Antibody replacements against a DUF6362 domain-containing protein

The target is a DUF6362 domain-containing protein: MSVRAKTDPRLRDMAALDALFLEAAETERKLPPAIRKQKMSSWVEYVKTWESYGWHDFTPSLPKATPEQVTRFELAMDLLNDTDMDADDKRLIWAVAHSAAFNERGPRWSALGRKMRVDHRTVRRKYTDALVRLYYKL

The starting antibody Fv, with each chain numbered sequentially: VH: EVQLVQSGAEVKKPGASVKVSCKASGYTFIYYKLHWVRQAPGQGLEWIGYIYLYYGRITYRRKFQGRVTMTADTSTSTVYMELSSLRSEDTAVYYCAREGYHYYYFDYWGQGTLVTVSS VL: DVQVTQSPSSLSASVGDRVTITCRSSQSYDEDDDDDYLSWYLHKPGKAPQLLIYEADTLASGVPDRFSGSGSGTDFTLTISSLQPEDFATYYCQQDYSGQWTFGQGTKVEIK

Backbone model:
Amino acid sequence: MSVRAKTDPRLRDMAALDALFLEAAETERKLPPAIRKQKMSSWVEYVKTWESYGWHDFTPSLPKATPEQVTRFELAMDLLNDTDMDADDKRLIWAVAHSAAFNERGPRWSALGRKMRVDHRTVRRKYTDALVRLYYKL
Amino acid sequence: EVQLVQSGAEVKKPGASVKVSCKASGYTFIYYKLHWVRQAPGQGLEWIGYIYLYYGRITYRRKFQGRVTMTADTSTSTVYMELSSLRSEDTAVYYCAREGYHYYYFDYWGQGTLVTVSS
Amino acid sequence: DVQVTQSPSSLSASVGDRVTITCRSSQSYDEDDDDDYLSWYLHKPGKAPQLLIYEADTLASGVPDRFSGSGSGTDFTLTISSLQPEDFATYYCQQDYSGQWTFGQGTKVEIK
Repeated sequence: MSVRAKTDPRLRDMAALDALFLEAAETERKLPPAIRKQKMSSWVEYVKTWESYGWHDFTPSLPKATPEQVTRFELAMDLLNDTDMDADDKRLIWAVAHSAAFNERGPRWSALGRKMRVDHRTVRRKYTDALVRLYYKL
Repeated sequence: EVQLVQSGAEVKKPGASVKVSCKASGYTFIYYKLHWVRQAPGQGLEWIGYIYLYYGRITYRRKFQGRVTMTADTSTSTVYMELSSLRSEDTAVYYCAREGYHYYYFDYWGQGTLVTVSS
Repeated sequence: DVQVTQSPSSLSASVGDRVTITCRSSQSYDEDDDDDYLSWYLHKPGKAPQLLIYEADTLASGVPDRFSGSGSGTDFTLTISSLQPEDFATYYCQQDYSGQWTFGQGTKVEIK
């Protein structure tokens, strides 16, 4: 984890940590394919899993990511690539973020619940717990 | 501690505008939706709209579209709601309220601002 | 706009009574992302509203367990199992439909 990740004031607020991941999913969809492939190479295993849920079937025409968005995306990726984090937590955080991408209401808790075969409140609780575990590693 | 502190009461004439402020403290306010809700005398609560600064999103109830404007000053953590072309039925207590993180309810409320519209 | 109607508009009750308030939506969005996003608030004059119940049936932190919520789809109920002196207030249900937030008209609970 980079020194910037450990000193960033955004990591001192759970809502800020959540917003970072939700934005990162949108930013990933704005990246040119070559740049996305380069930045996401360590995520191939996890990305394939969530693509099977159909979150990438919708590809609207999007403006390019700003330099600031790319910087925050890299921070989000640094946080998720921490080898101490549980793999199920990484999967869940990224799935929730992608379910929320370009959705005015945010995460699609009911859709995730149906795919995970649990109540949506359980999905939201598990996501919150995963963020709390990440928060305490910072 | 999360706090939402609103500006003081206002008396306005029909046709004027009013601008109510809501200063947030105790949290990083750009990451939360901030809503405005009003209550006219003898009436129930009425939702007006919200501002969500992180995404630059503003949503108004259709009834208020064209008369309400929400803005913010990030340097002071303050949101403003301006209602124009005031009518007597706009007399109400106006509240700002923070939407709970992924829970879709209002977890913190301002103290309210009385706006009176009279001839 | 979606309308949310509470019943009754007012009621008189004694301390210790069981009180039931209903909330009915003109439309249901119980598919996808809108399931059970109904909340109940208590509102007293001169104070900001206070959350009691969220997601139809979940008690908010610090709220006494005499309050309970139930329902789904278009029909929801708030119950106070044994009314206390501090419970005299106006109660509102609130729903979010496709990013548009709607309150019921309120139910005023008065001491008999």

The structures and binding effects here all come from a structure prediction model, so they are plausible estimates rather than measurements.

1. What does VH His102 to Tyr do to the starting design? Prediction: It is computed to be strongly unfavorable, and the start remains the working design. This CDR-H3 histidine hydrogen-bonds to target Asp18 and rests against target Pro107 and Trp109. The model cannot place the tyrosine variant reliably, so a poor fit for the longer side chain is only an inference.

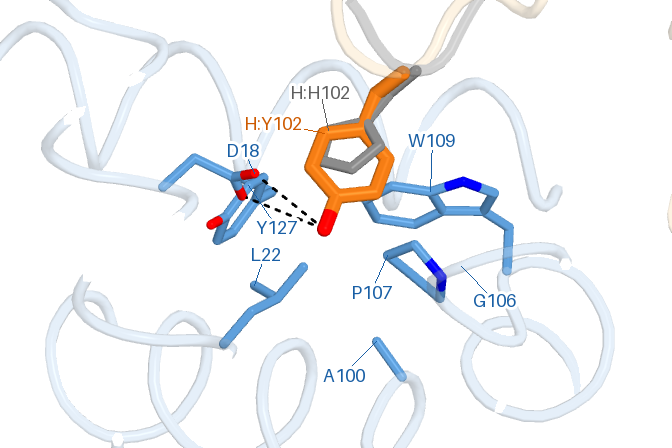
VH His102 to Tyr, with the old side chain gray, the new one orange, and target residues including Asp18, Pro107 and Trp109 blue. The close-ups each come from a single predicted structure, whose polar contacts are dashed; the text goes by what most predictions agree on, which may be fewer bonds.

2. How does VH Tyr54 to Asn fare alongside VH Tyr101 to Gly? Prediction: The pair comes out far behind and is dropped. VH Tyr54 lay against target Ala19 and hydrogen-bonded to target Glu23, while VH Tyr101 covered target Ala15 and Asp18. No dependable complex emerges. Glycine may cost packing and loosen CDR-H3, but this variant cannot separate the two replacements.

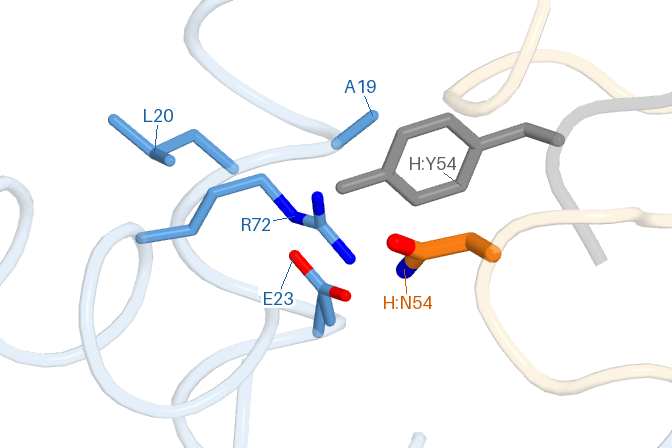
VH Tyr54 to Asn, beside target Ala19, Leu20 and Glu23.

3. What follows from VL Asp32 to Trp with VL Tyr97 to Asp? Prediction: Modelled binding hardly changes, and neither is kept. In CDR-L1, the aspartate only grazed target Ser110 and Arg114, whereas tryptophan leans on target Arg108. VL position 97, in CDR-L3, has no lasting target contact with either side chain.

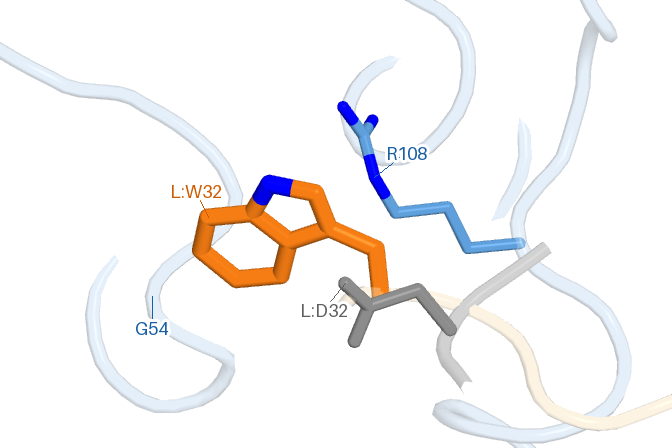
VL Asp32 to Trp near target Gly54 and Arg108, with the old binder overlaid on the new pose.

4. What is the effect of VH Tyr55 to Arg? Prediction: It is predicted to strengthen binding and enters the working design. The CDR-H2 tyrosine only brushed a target helix, while arginine lies against target Glu23 and forms a salt bridge with target Glu26. A long, positive side chain plausibly suits this acidic patch. Elsewhere, VL Glu31 gains a backbone hydrogen bond to target Arg114, and VH Arg57 loses its packing against target Glu104.

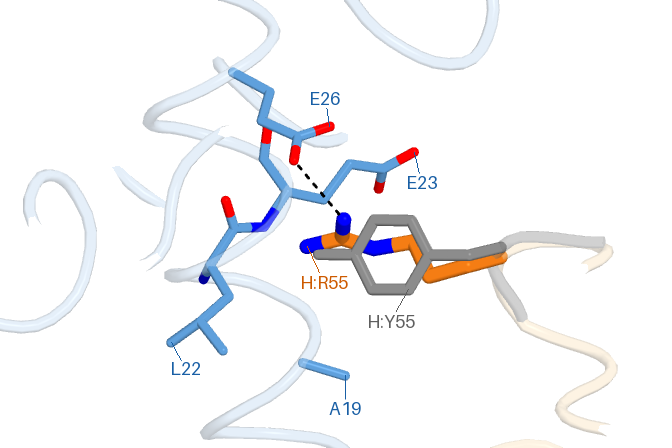
VH Tyr55 to Arg, beside target Leu22, Glu23 and Glu26.

5. How does VH Tyr31 to Trp with VL Asp32 to Gln compare? Prediction: The calculation disfavors the pair, which is discarded. The CDR-H1 tryptophan still covers target Ala15, Ala16 and Ala19 and adds target Arg10. Glutamine gives up a salt bridge to target Arg114, although VL Asp33 takes that over and VL Asp34 pairs with target Arg105. With other contacts lost too, including VL Tyr29 against target Arg105, the cause is uncertain.

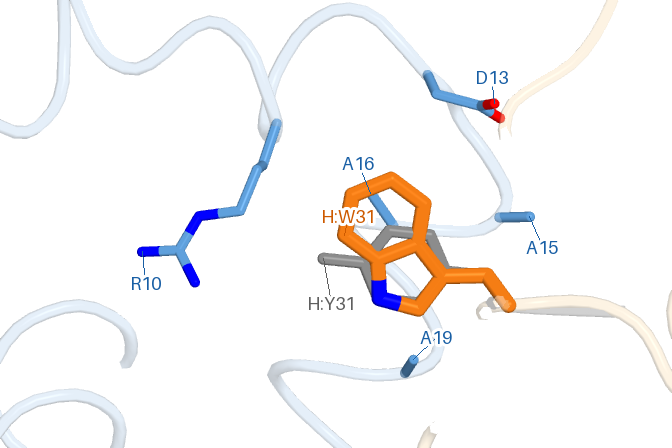
VH Tyr31 to Trp, beside target Arg10, Ala15, Ala16 and Ala19.

6. What about VH Tyr101 to Phe with VL Tyr29 to Leu? Prediction: The variant is about as likely to bind, by the model, and the working design stands. Phenylalanine loses the hydrogen bond to target Asp18 but sits against that residue and target Ala15. Leucine loses the tyrosine's contact with target Arg105. Neither the VH hydroxyl nor the VL ring appears essential.

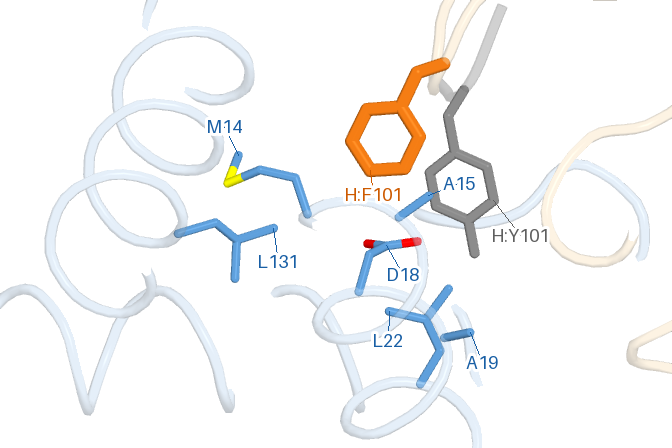
VH Tyr101 to Phe, beside target Ala15 and Asp18.

7. What happens with VH Arg57 to His and VH His102 to Trp? Prediction: Together they are expected to weaken binding and are not kept. VH position 57 goes from marginal contact to nothing steady. Tryptophan retains the histidine's packing and extends to target Arg124 and Tyr127, but lacks its hydrogen bond to target Asp18. Extra surface may not repay that loss, though either replacement could contribute.

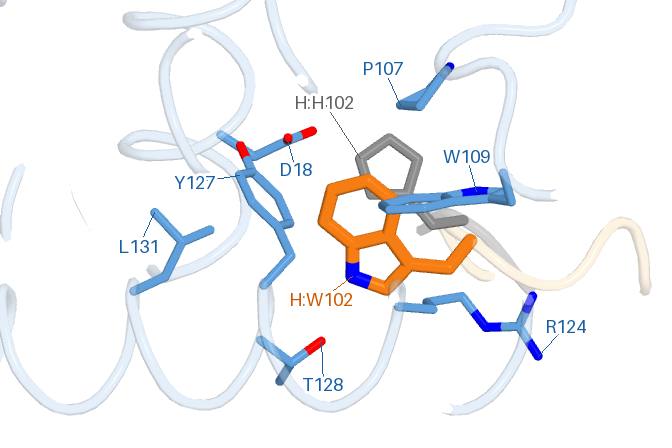
VH His102 to Trp, among target Asp18, Pro107, Trp109, Arg124 and Tyr127.

8. Where do VH Thr28 to Ser and VH Glu99 to Gln leave the design? Prediction: It comes out ahead, and both are carried forward. Serine preserves the CDR-H1 hydrogen bond to target Asp13, and VH position 99 has no stable target contact before or after. Target Glu104 gains a salt bridge with VH Lys33 and packing from VH Arg57, while a few other contacts lapse. Removing a negative charge might free the lysine, but neither replacement is tested alone.

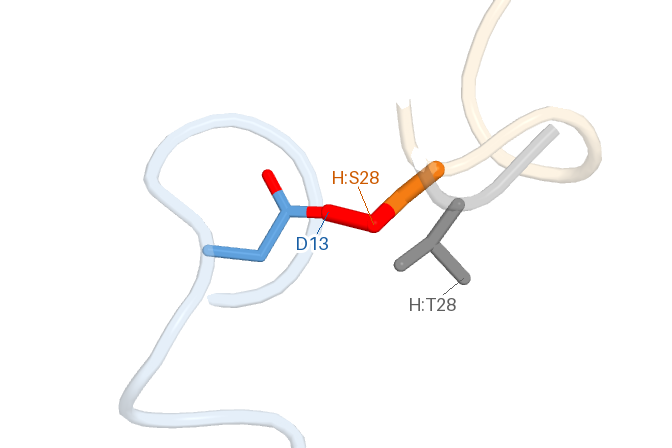
VH Thr28 to Ser, beside target Asp13.

9. What does the reversal VH Arg55 to Tyr do now? Prediction: It is computed to be roughly neutral, so arginine stays. The salt bridge to target Glu26 disappears, and tyrosine merely skims the helix. The arginine's earlier advantage seems to depend on the rest of the design, and the contacts do not explain why.

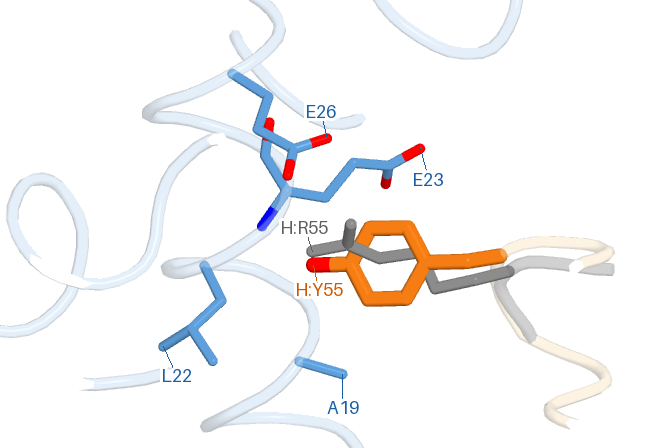
VH Arg55 to Tyr, beside target Ala19, Leu22, Glu23 and Glu26.

10. How do VH Tyr54 to Met and VH His102 to Leu fare? Prediction: This variant is much less likely to bind, by the model, and is set aside. Methionine still touches target Ala19 but loses the hydrogen bond to target Glu23. Leucine meets target Trp109, Arg124 and Tyr127, leaving target Asp18 and Pro107. VH Tyr101 also loses its hydrogen bond to target Asp18. Depriving that carboxylate of polar partners is a plausible cost, though the replacements are not separated.

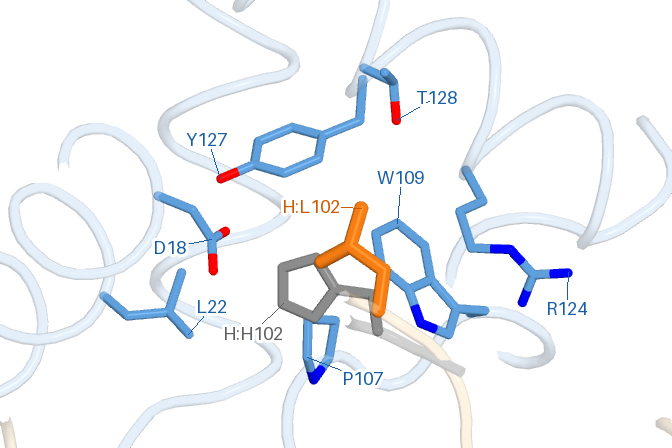
VH His102 to Leu, among target Asp18, Trp109, Arg124 and Tyr127.

11. What results from VH Tyr31 to Trp with VH Arg57 to Lys? Prediction: The pair is computed to be unfavorable, leaving the working design unchanged. Tryptophan covers the same target alanines as tyrosine, while lysine scarcely reaches target Glu104, where arginine had packed. Both variants containing VH Trp31 fall behind, which casts suspicion on the larger ring without isolating it.

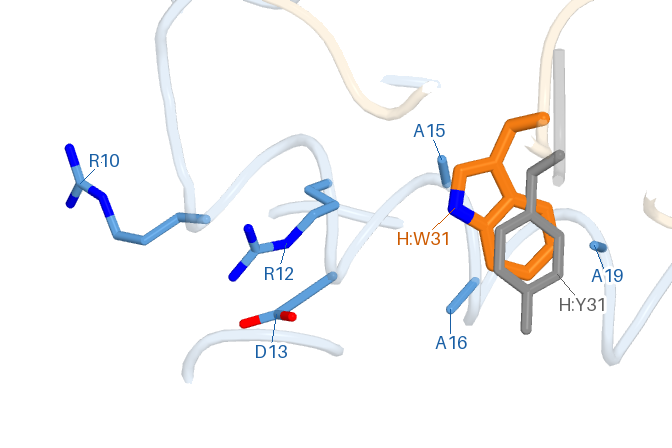
VH Tyr31 to Trp, beside target Ala15, Ala16 and Ala19.

12. How does VH Tyr54 to Asn fare alongside VH Tyr101 to Ile? Prediction: The calculation favors the pair, and both join the working design. Asparagine loses target Glu23 and only grazes target Ala19. Isoleucine keeps contact with target Ala15 but releases target Asp18. VH His102 gains a backbone hydrogen bond to target Arg124, and VH Lys33 loses its salt bridge to target Glu104. These contacts do not readily explain the gain. The contrast with variant 2 suggests that VH position 101 needs a side chain that can pack, although the background also differs.

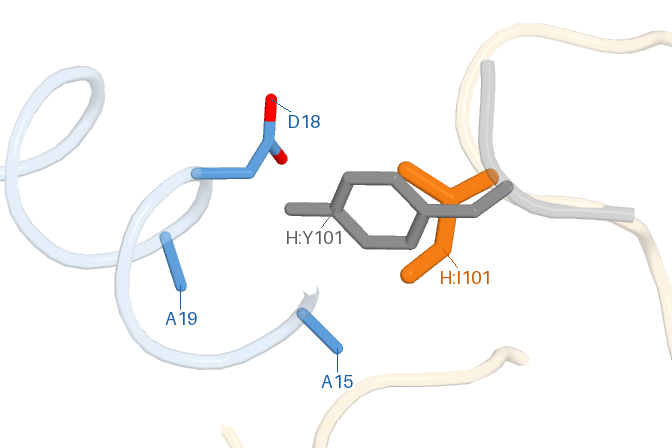
VH Tyr101 to Ile, beside target Ala15, Asp18 and Ala19.

13. What do VL Tyr29 to Ile and VL Asp34 to Gly do? Prediction: The variant comes out about level and is not adopted. Isoleucine has only slight contact with target Arg105, where tyrosine had rested. VL position 34 exchanges glancing contacts with target Ser110 and Arg114 for an equally faint one with target Arg105. This part of CDR-L1 seems tolerant.

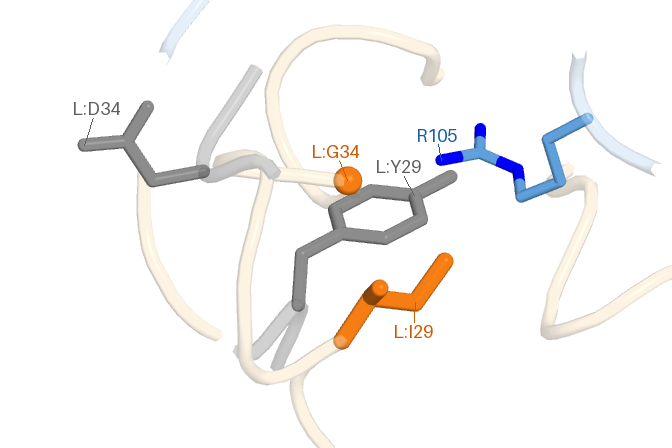
VL Asp34 to Gly and VL Tyr29 to Ile near target Arg105, with the old binder overlaid on the new pose.

14. What is the effect of VH Tyr103 to Phe? Prediction: Computed binding is essentially unchanged, and tyrosine stays. Either CDR-H3 ring lies against target Arg124, as aromatic rings often do with arginine, so the hydroxyl appears dispensable. A salt bridge also forms between VL Asp32 and target Arg114, without net benefit.

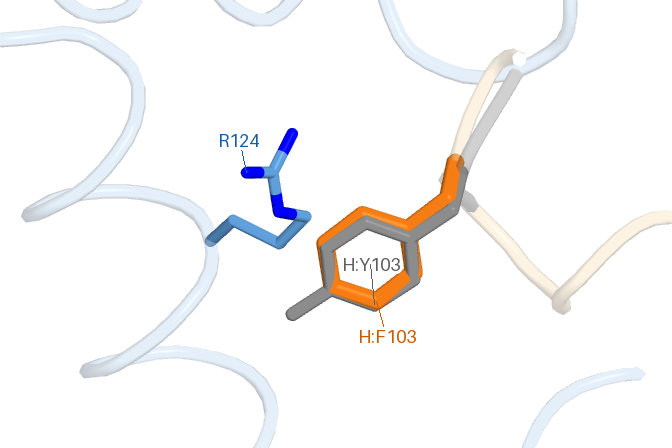
VH Tyr103 to Phe, beside target Arg124.

15. How does VH Tyr104 to Phe with VL Asp34 to Tyr compare? Prediction: The calculation has no clear preference, so neither is kept. Phenylalanine still rests on target Arg105 but cannot hydrogen-bond to its backbone. The new VL tyrosine contacts the same arginine and hydrogen-bonds to target Asn103 and the backbone of target Gly106. Gain and loss may cancel, or both may be small.

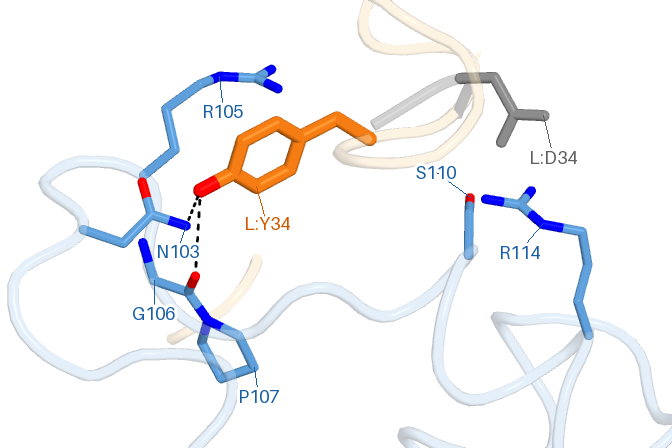
VL Asp34 to Tyr, beside target Asn103, Arg105 and Gly106.

16. What follows from VL Asp32 to Ile with VL Gly99 to Met? Prediction: Binding is expected to stay much the same, and the working design is retained. Both original residues made little contact. Isoleucine now lies against target Arg105, and the CDR-L3 methionine against target Glu104 and Arg105. However, VL Tyr37 loses its packing on that arginine and VH Lys33 its hydrogen bond to the glutamate's backbone, so new contacts may simply displace old ones.

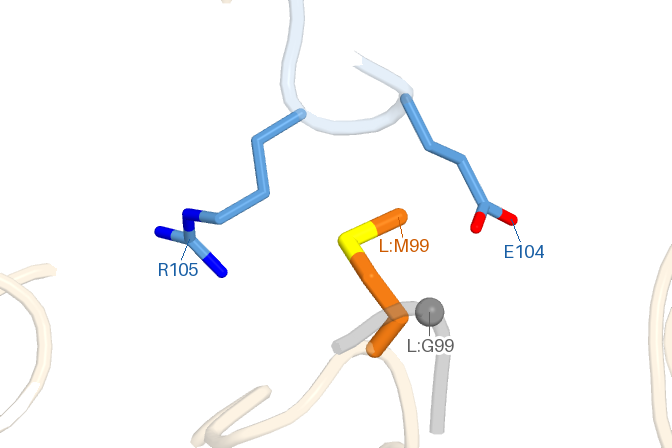
VL Gly99 to Met, beside target Glu104 and Arg105.

The best design overall is variant 12, which comes out far ahead of the start in the prediction and has a confidently modelled interface. Its VH carries Thr28 to Ser, Tyr54 to Asn, Tyr55 to Arg, Glu99 to Gln and Tyr101 to Ile, and its VL is unchanged.

The final sequence: VH: EVQLVQSGAEVKKPGASVKVSCKASGYSFIYYKLHWVRQAPGQGLEWIGYIYLNRGRITYRRKFQGRVTMTADTSTSTVYMELSSLRSEDTAVYYCARQGIHYYYFDYWGQGTLVTVSS VL: DVQVTQSPSSLSASVGDRVTITCRSSQSYDEDDDDDYLSWYLHKPGKAPQLLIYEADTLASGVPDRFSGSGSGTDFTLTISSLQPEDFATYYCQQDYSGQWTFGQGTKVEIK

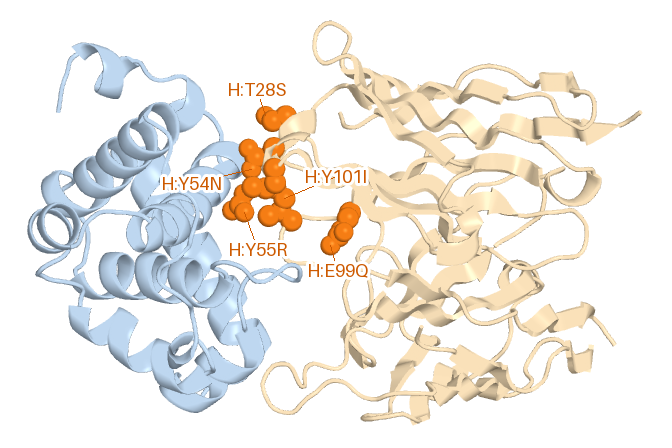
The whole final complex, with the target pale blue, the binder pale orange, and side chains that differ from the start as orange spheres.

Against this target, the predictions most clearly favor histidine at VH position 102, hydrogen-bonding to target Asp18 while fitting against target Pro107 and Trp109. Around it they favor nonpolar packing, with VH Tyr31 over target Ala15, Ala16 and Ala19, VH Ile101 on target Ala15, and either tyrosine or phenylalanine at VH position 103 against target Arg124. A small hydroxyl side chain at VH position 28 serves target Asp13. VH Asn54 and VH Gln99 make little or no contact and are favored only as members of pairs.

The favored design also complements the target's charges. VH Arg55 meets target Glu26, although its benefit depends on context, and VH Lys33, Tyr50 and Arg57 surround target Glu104. VL Glu55, Asp57 and Asp96 pair with target Arg124, Arg121 and Arg105, respectively, though no variant tests these acidic residues.

The predictions argue against tyrosine at VH position 102 and, on the evidence of paired replacements, against tryptophan or leucine there, glycine at VH position 101, tryptophan at VH position 31, and histidine or lysine at VH position 57. Added bulk at VL positions 32, 34 and 99 creates contacts but brings no predicted gain in the combinations tried.